The starting design is a 63-residue minibinder that rests its first helix along a bacterial nuclear transport factor 2 family protein, while its second helix adds charged contacts. All structures and binding effects here come from model predictions, and experiments might show something different.

Target: MKKLLLLQLIALLFIACGKQPQQRYFAESAEIETLKSGIKAYETGDWDKWKSHFADTAKIFVNSTKPLTPEKRLEGLKAMTSAMSKYGFNHEKEYIEMVLDKEDETWVYYWATHKGTFASNNKELTIPVHLAVQFVNGKIAEEHIYFDGTEMNAEFAAIVAEKAKAEDTTEVSED

Starting design: SSSDEDIAKLIDDIILILPIILYFLSQEEQQAGDDDDEEREQAIEDAKELVKAALEIARKLQQ

The binder's Leu16, Ile20, Tyr23 and Phe24 cover a largely nonpolar target surface that includes Met80, Phe156, Ile159 and Val160. Binder Asp13 forms a salt bridge with target Lys163, binder Glu29 and Glu45 pair with target Lys72, and binder Lys48 and Lys52 pair with target Glu75. Every substitution is made in the best binder so far, called the parent.

Is the serine 26 to valine design predicted to strengthen or weaken binding?

Result: It is predicted to strengthen it, and becomes the parent. Serine only grazes target Gly76, whereas valine packs against it. Glycine has no side chain, so valine's methyl groups plausibly fill the space above it. Binder Leu22 also gains contact with target Ala79, and binder Gln30 with target Leu68.

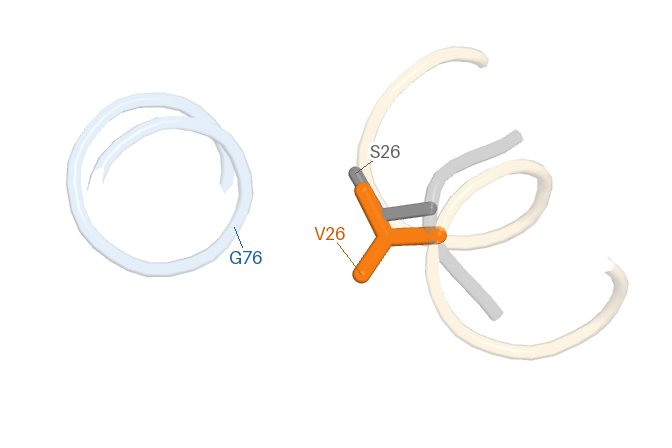
Serine 26 to valine beside target Gly76, with the old side chain gray, the new one orange and the target blue. Throughout, dashed lines are the polar contacts of just the one model drawn; the discussion ignores those that don't recur across predictions.

After leucine 16 to tyrosine, proline 19 to glycine and phenylalanine 24 to tryptophan, how well does the design bind?

Result: Less well, by prediction, so the parent stays. Tyrosine adds a hydrogen bond to target Ser120 and tryptophan keeps phenylalanine's partners, but glycine hardly reaches target Ala79, and binder Ile17 loses target Val160. Flexible glycine may loosen the helix, though its effect is not isolated.

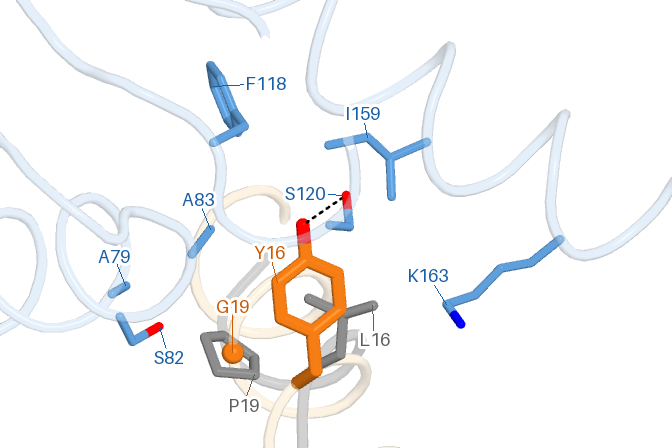
Leucine 16 to tyrosine and proline 19 to glycine, near target Ala79, Ser120 and Ile159.

Should I expect leucine 10 to threonine to boost binding?

Result: No, expect about the same binding, and the parent stays. Leucine merely brushes target Glu167 and threonine makes no lasting contact here, so little seems to be at stake.

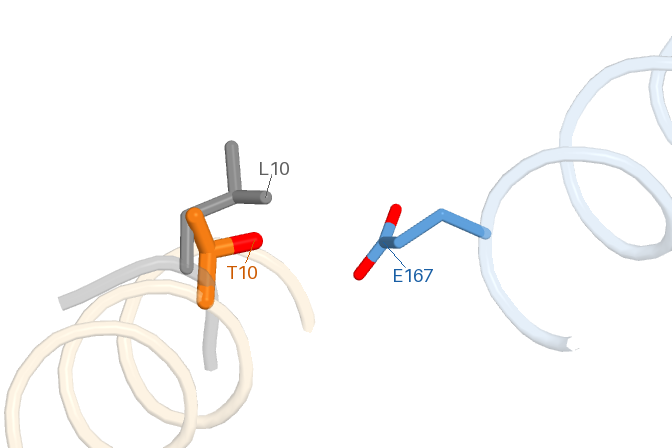
Leucine 10 to threonine near target Glu167.

Is the leucine 22 to isoleucine design a poorer binder than the parent?

Result: No, it is predicted to be equivalent, and leucine stays. Either isomer lies against target Ala79, whose small nonpolar side chain apparently accepts both shapes.

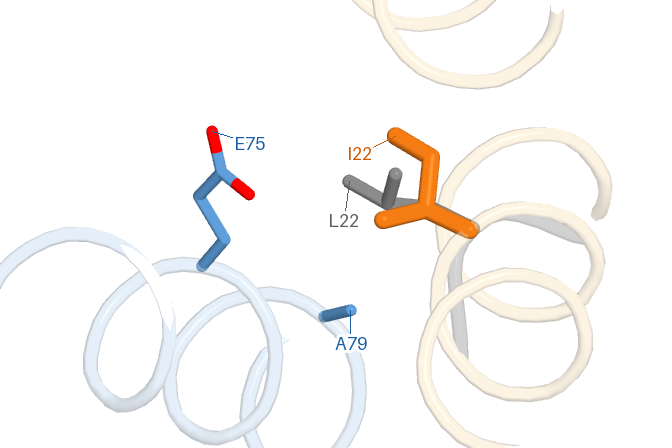
Leucine 22 to isoleucine beside target Glu75 and Ala79.

Is glutamate 41 to aspartate predicted to strengthen or weaken binding?

Result: Neither; predicted binding stays about the same, and glutamate remains. It has no stable target partner in this parent, and aspartate, with the same charge, only skims target Lys66.

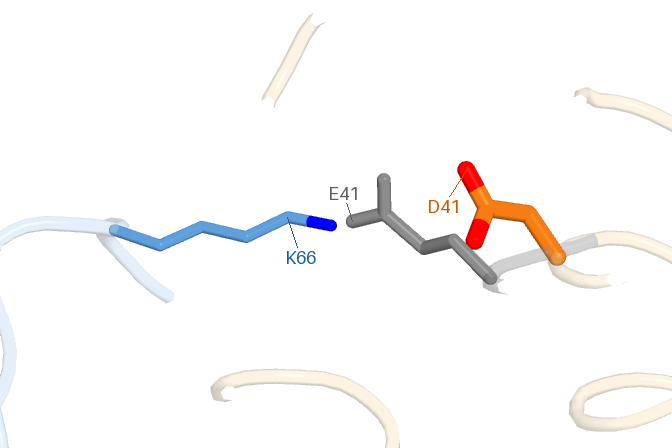
Glutamate 41 to aspartate near target Lys66.

After phenylalanine 24 to aspartate, how well does the design bind?

Result: It is expected to bind less well and is dropped. The ring lies against target Asn153, Phe156 and Ala157, while aspartate holds none of them. Binder Tyr23 also loses its hydrogen bond to target Asn153. A short, charged side chain is probably a poor cover for this mostly nonpolar patch.

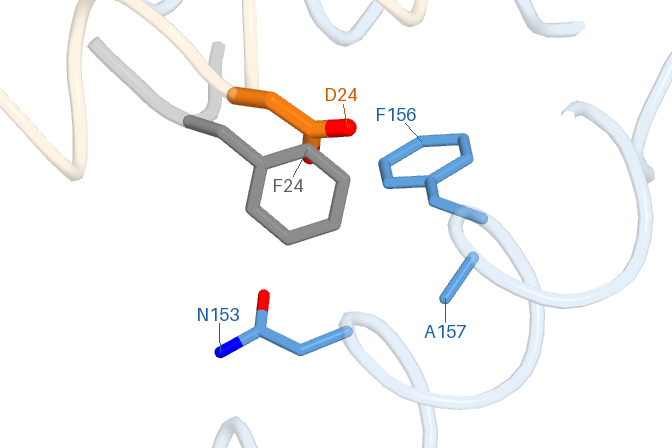
Phenylalanine 24 to aspartate beside target Asn153, Phe156 and Ala157.

Should I expect glutamate 45 to aspartate to boost binding?

Result: No, expect little change, so glutamate stays. The shorter acid gives up the salt bridge to target Lys72. A new one between binder Lys9 and target Glu167 may compensate, or the original may contribute little.

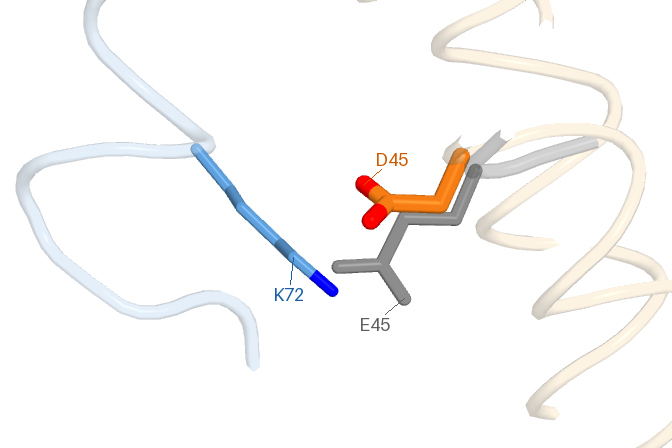
Glutamate 45 to aspartate near target Lys72.

Is the design with leucine 10 to threonine, glutamate 29 to glutamine and glutamine 30 to alanine a poorer binder than the parent?

Result: No, it is predicted to be better, and all three substitutions carry forward. Threonine now hydrogen-bonds to target Glu167. Binder Gln29 trades the salt bridge with target Lys72 for packing and adds a backbone hydrogen bond with target Lys66, while alanine preserves the contact with target Leu68. Threonine alone makes no clear difference, which points to the other substitutions or the combination.

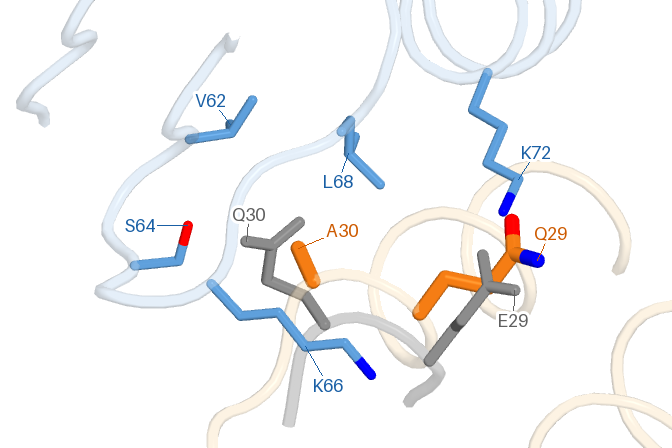
Glutamine 30 to alanine and glutamate 29 to glutamine, near target Lys66, Leu68 and Lys72.

Are threonine 10 to arginine, tyrosine 23 to aspartate and glutamate 45 to tyrosine together predicted to strengthen or weaken binding?

Result: They are predicted to weaken it greatly, and the parent stays. The design cannot be placed reliably, so its contacts are unknown. Possible causes are putting a charge where a ring covers target Met80 and Phe156, and removing an acid that pairs with target Lys72.

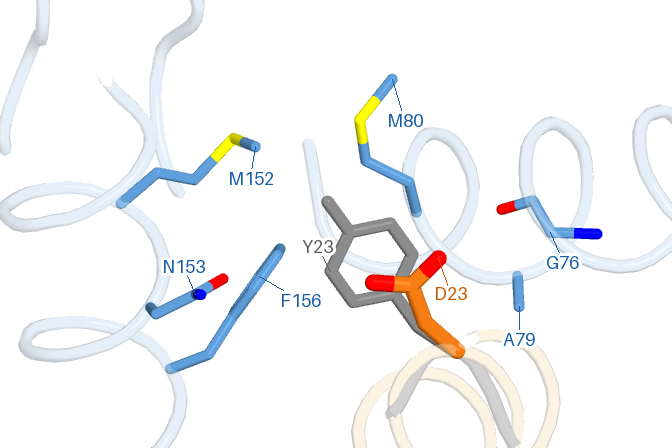
Tyrosine 23 to aspartate, overlaid on the parent's pose near target Met80 and Phe156.

After glutamate 41 to phenylalanine, how well does the design bind?

Result: Far less well, as modelled, so glutamate stays. In the current parent it forms salt bridges with target Lys66 and Lys72, whereas phenylalanine finds no steady partner. Binder Gln29 also loses its hold on those lysines. Negative charge appears important here, consistent with aspartate being tolerated earlier.

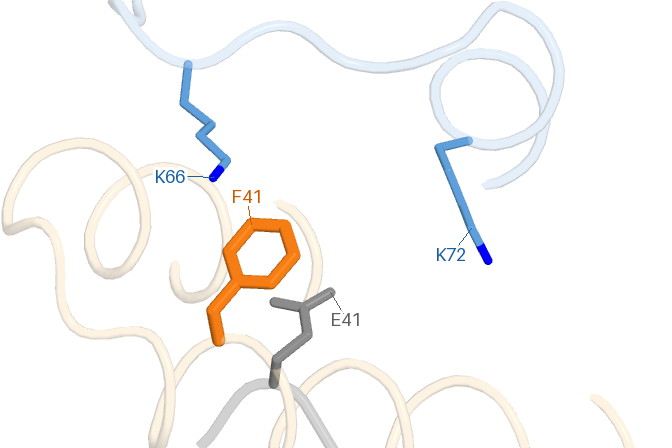
Glutamate 41 to phenylalanine near target Lys66 and Lys72.

Should I expect aspartate 13 to histidine, tyrosine 23 to leucine and alanine 30 to methionine to boost binding?

Result: No, expect a steep decline, and none is kept. No dependable binding arrangement emerges. The design removes the acid paired with target Lys163 and the ring against target Phe156, and adds bulk beside target Leu68; any of these could contribute.

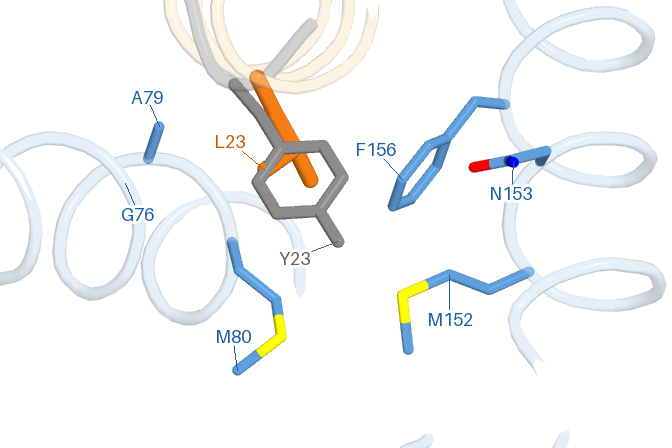
Tyrosine 23 to leucine near target Met80 and Phe156.

Is the tyrosine 23 to valine design a poorer binder than the parent?

Result: Yes, it is predicted to be far poorer and is dropped. This substitution alone leaves the binder's placement uncertain. Valine is probably too short to span target Met80 and Phe156 as the ring does, and its branching near the backbone is less suited to a helix.

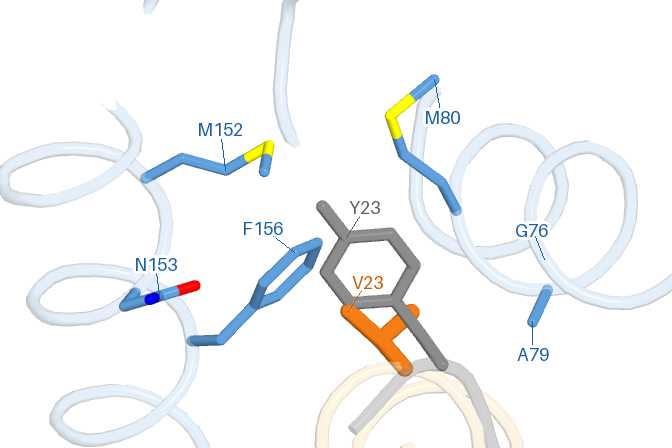
Tyrosine 23 to valine near target Met80 and Phe156.

Are phenylalanine 24 to tyrosine, alanine 32 to valine and glutamate 41 to leucine predicted to strengthen or weaken binding?

Result: They are predicted to weaken it sharply, so the parent stays. With no trustworthy structure, the cause is uncertain. Leucine cannot form glutamate's salt bridges to target Lys66 and Lys72, echoing the phenylalanine result at that position, but the added hydroxyl near target Phe156 or the bulkier loop residue may also matter.

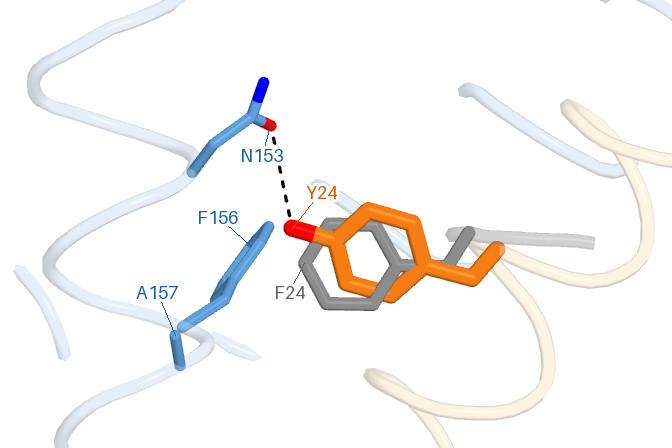
Phenylalanine 24 to tyrosine near target Asn153, Phe156 and Ala157.

After aspartate 13 to leucine, isoleucine 17 to valine and leucine 22 to phenylalanine, how well does the design bind?

Result: Much less well, by prediction, and it is dropped. Binder Leu13 still touches target Lys163 but cannot pair with its charge, valine loses target Val160 and Lys163, and phenylalanine reaches target Glu75 as well as Ala79. The binder shifts, and its Val26 leaves target Gly76. Lost anchoring and added bulk are both plausible causes.

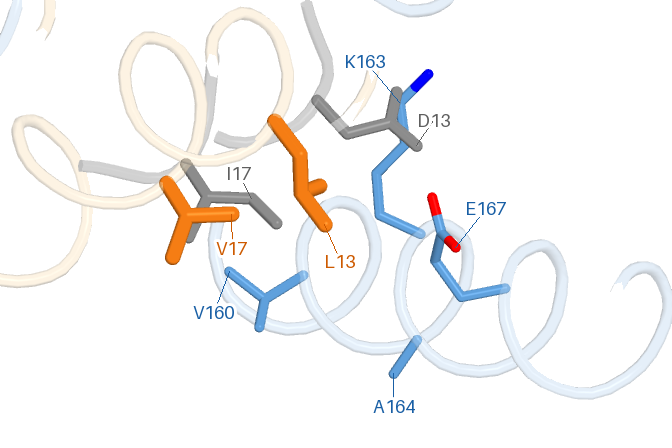
Aspartate 13 to leucine and isoleucine 17 to valine, near target Val160, Lys163 and Glu167.

Should I expect leucine 16 to glutamate, isoleucine 20 to leucine and glutamate 45 to lysine to boost binding?

Result: No, expect a large decline, and the parent stays. The new contacts cannot be read with confidence. Judging from the parent, the design puts charge beside target Ile159, reshapes the packing against target Phe156, and sets a lysine against the like charge of target Lys72. These effects cannot be separated.

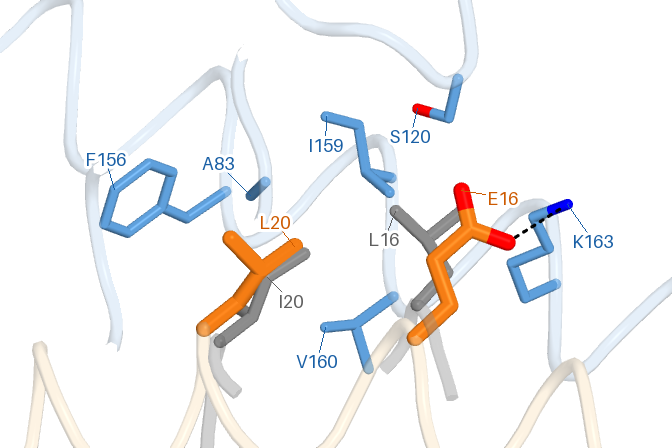
Isoleucine 20 to leucine and leucine 16 to glutamate, near target Phe156, Ile159 and Val160.

Is the proline 19 to isoleucine design a poorer binder than the parent?

Result: No, it is predicted to be better and becomes the parent. Both residues contact target Ala79, while binder Leu16 exchanges target Ser120 for the nonpolar Ala83. The gain may also come from the backbone: proline lacks the amide hydrogen that helical hydrogen bonding needs, and isoleucine restores it without glycine's flexibility.

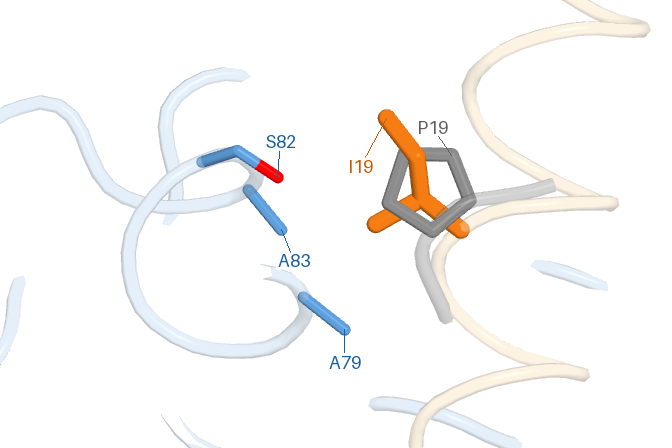
Proline 19 to isoleucine beside target Ala79, Ser82 and Ala83.

Is tyrosine 23 to phenylalanine predicted to strengthen or weaken binding?

Result: Neither; predicted binding holds roughly steady, and tyrosine stays. Each ring rests on target Met80 and Phe156, suggesting that the aromatic surface matters and the hydroxyl is dispensable.

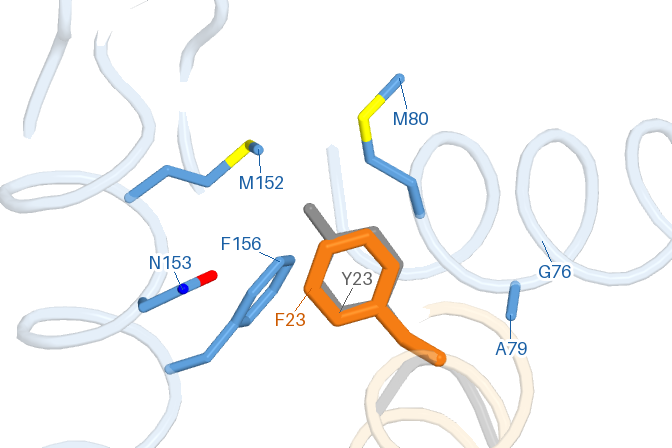
Tyrosine 23 to phenylalanine beside target Met80 and Phe156.

After threonine 10 to lysine, tyrosine 23 to isoleucine and alanine 30 to glutamine, how well does the design bind?

Result: It is expected to bind far less well and is dropped. Lysine forms a salt bridge with target Glu167, isoleucine still reaches target Met80 and Phe156, and glutamine adds contacts with target Val62 and Ser64. Binder Leu16, Val26 and Gln29 lose some packing, but the contacts hardly explain so large a fall. Loss of the ring is a reasonable suspect, given the earlier designs.

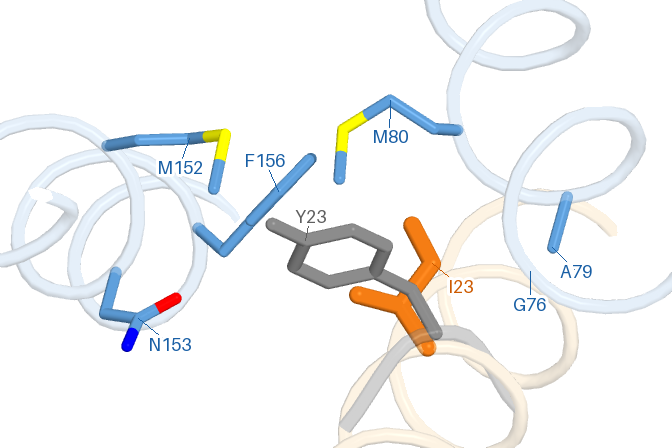
Tyrosine 23 to isoleucine beside target Ala79, Met80 and Phe156.

Should I expect alanine 32 to glutamate to boost binding?

Result: No, expect essentially no change, and alanine stays. From its loop, alanine only grazes target Lys66. Glutamate brushes target Thr65 and Lys66 without forming a salt bridge, so a nearby opposite charge seems insufficient by itself.

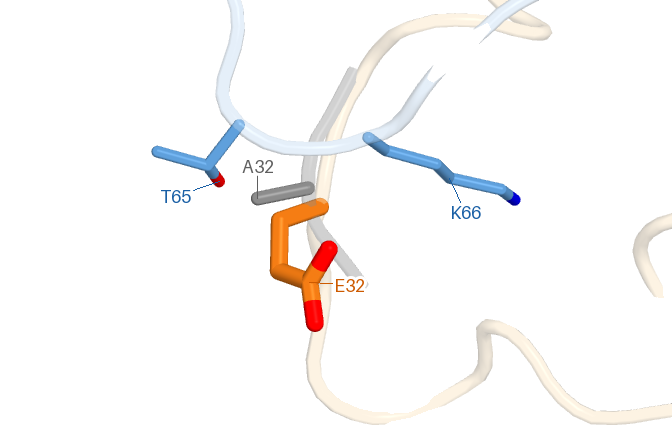
Alanine 32 to glutamate near target Thr65 and Lys66.

The best design overall carries leucine 10 to threonine, proline 19 to isoleucine, serine 26 to valine, glutamate 29 to glutamine and glutamine 30 to alanine. It is predicted to bind far better than the starting design, with a confidently modelled interface.

Final design: SSSDEDIAKTIDDIILILIIILYFLVQEQAQAGDDDDEEREQAIEDAKELVKAALEIARKLQQ

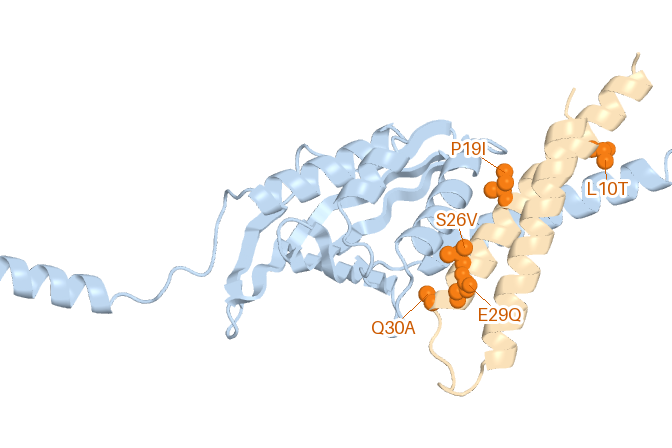
The final complex, with the target pale blue, the binder pale orange and the substituted side chains as orange spheres.

Against this target, the predictions favor a helix with a continuous nonpolar face. Binder position 23 calls for an aromatic ring, tyrosine or phenylalanine, over target Met80 and Phe156, and binder Phe24 covers target Asn153 and Phe156. Binder Leu16, Ile17 and Ile20 extend that face across target Ile159 and Val160, although none is tested alone. Opposite the target's small Gly76 and Ala79, the favored binder residues are valine at 26, isoleucine at 19 and either leucine or isoleucine at 22.

Around that face, the predictions favor complementary charge, most clearly an acid at binder position 41 for target Lys66 and Lys72. The best design also keeps acids facing target Lys163 and Lys72 and lysines facing target Glu75, while binder Thr10, Gln29 and Ala30 are supported only as a group. The predictions argue against a nonaromatic residue at binder position 23, aspartate at 24, a nonpolar residue at 41, and proline, or possibly glycine, at 19.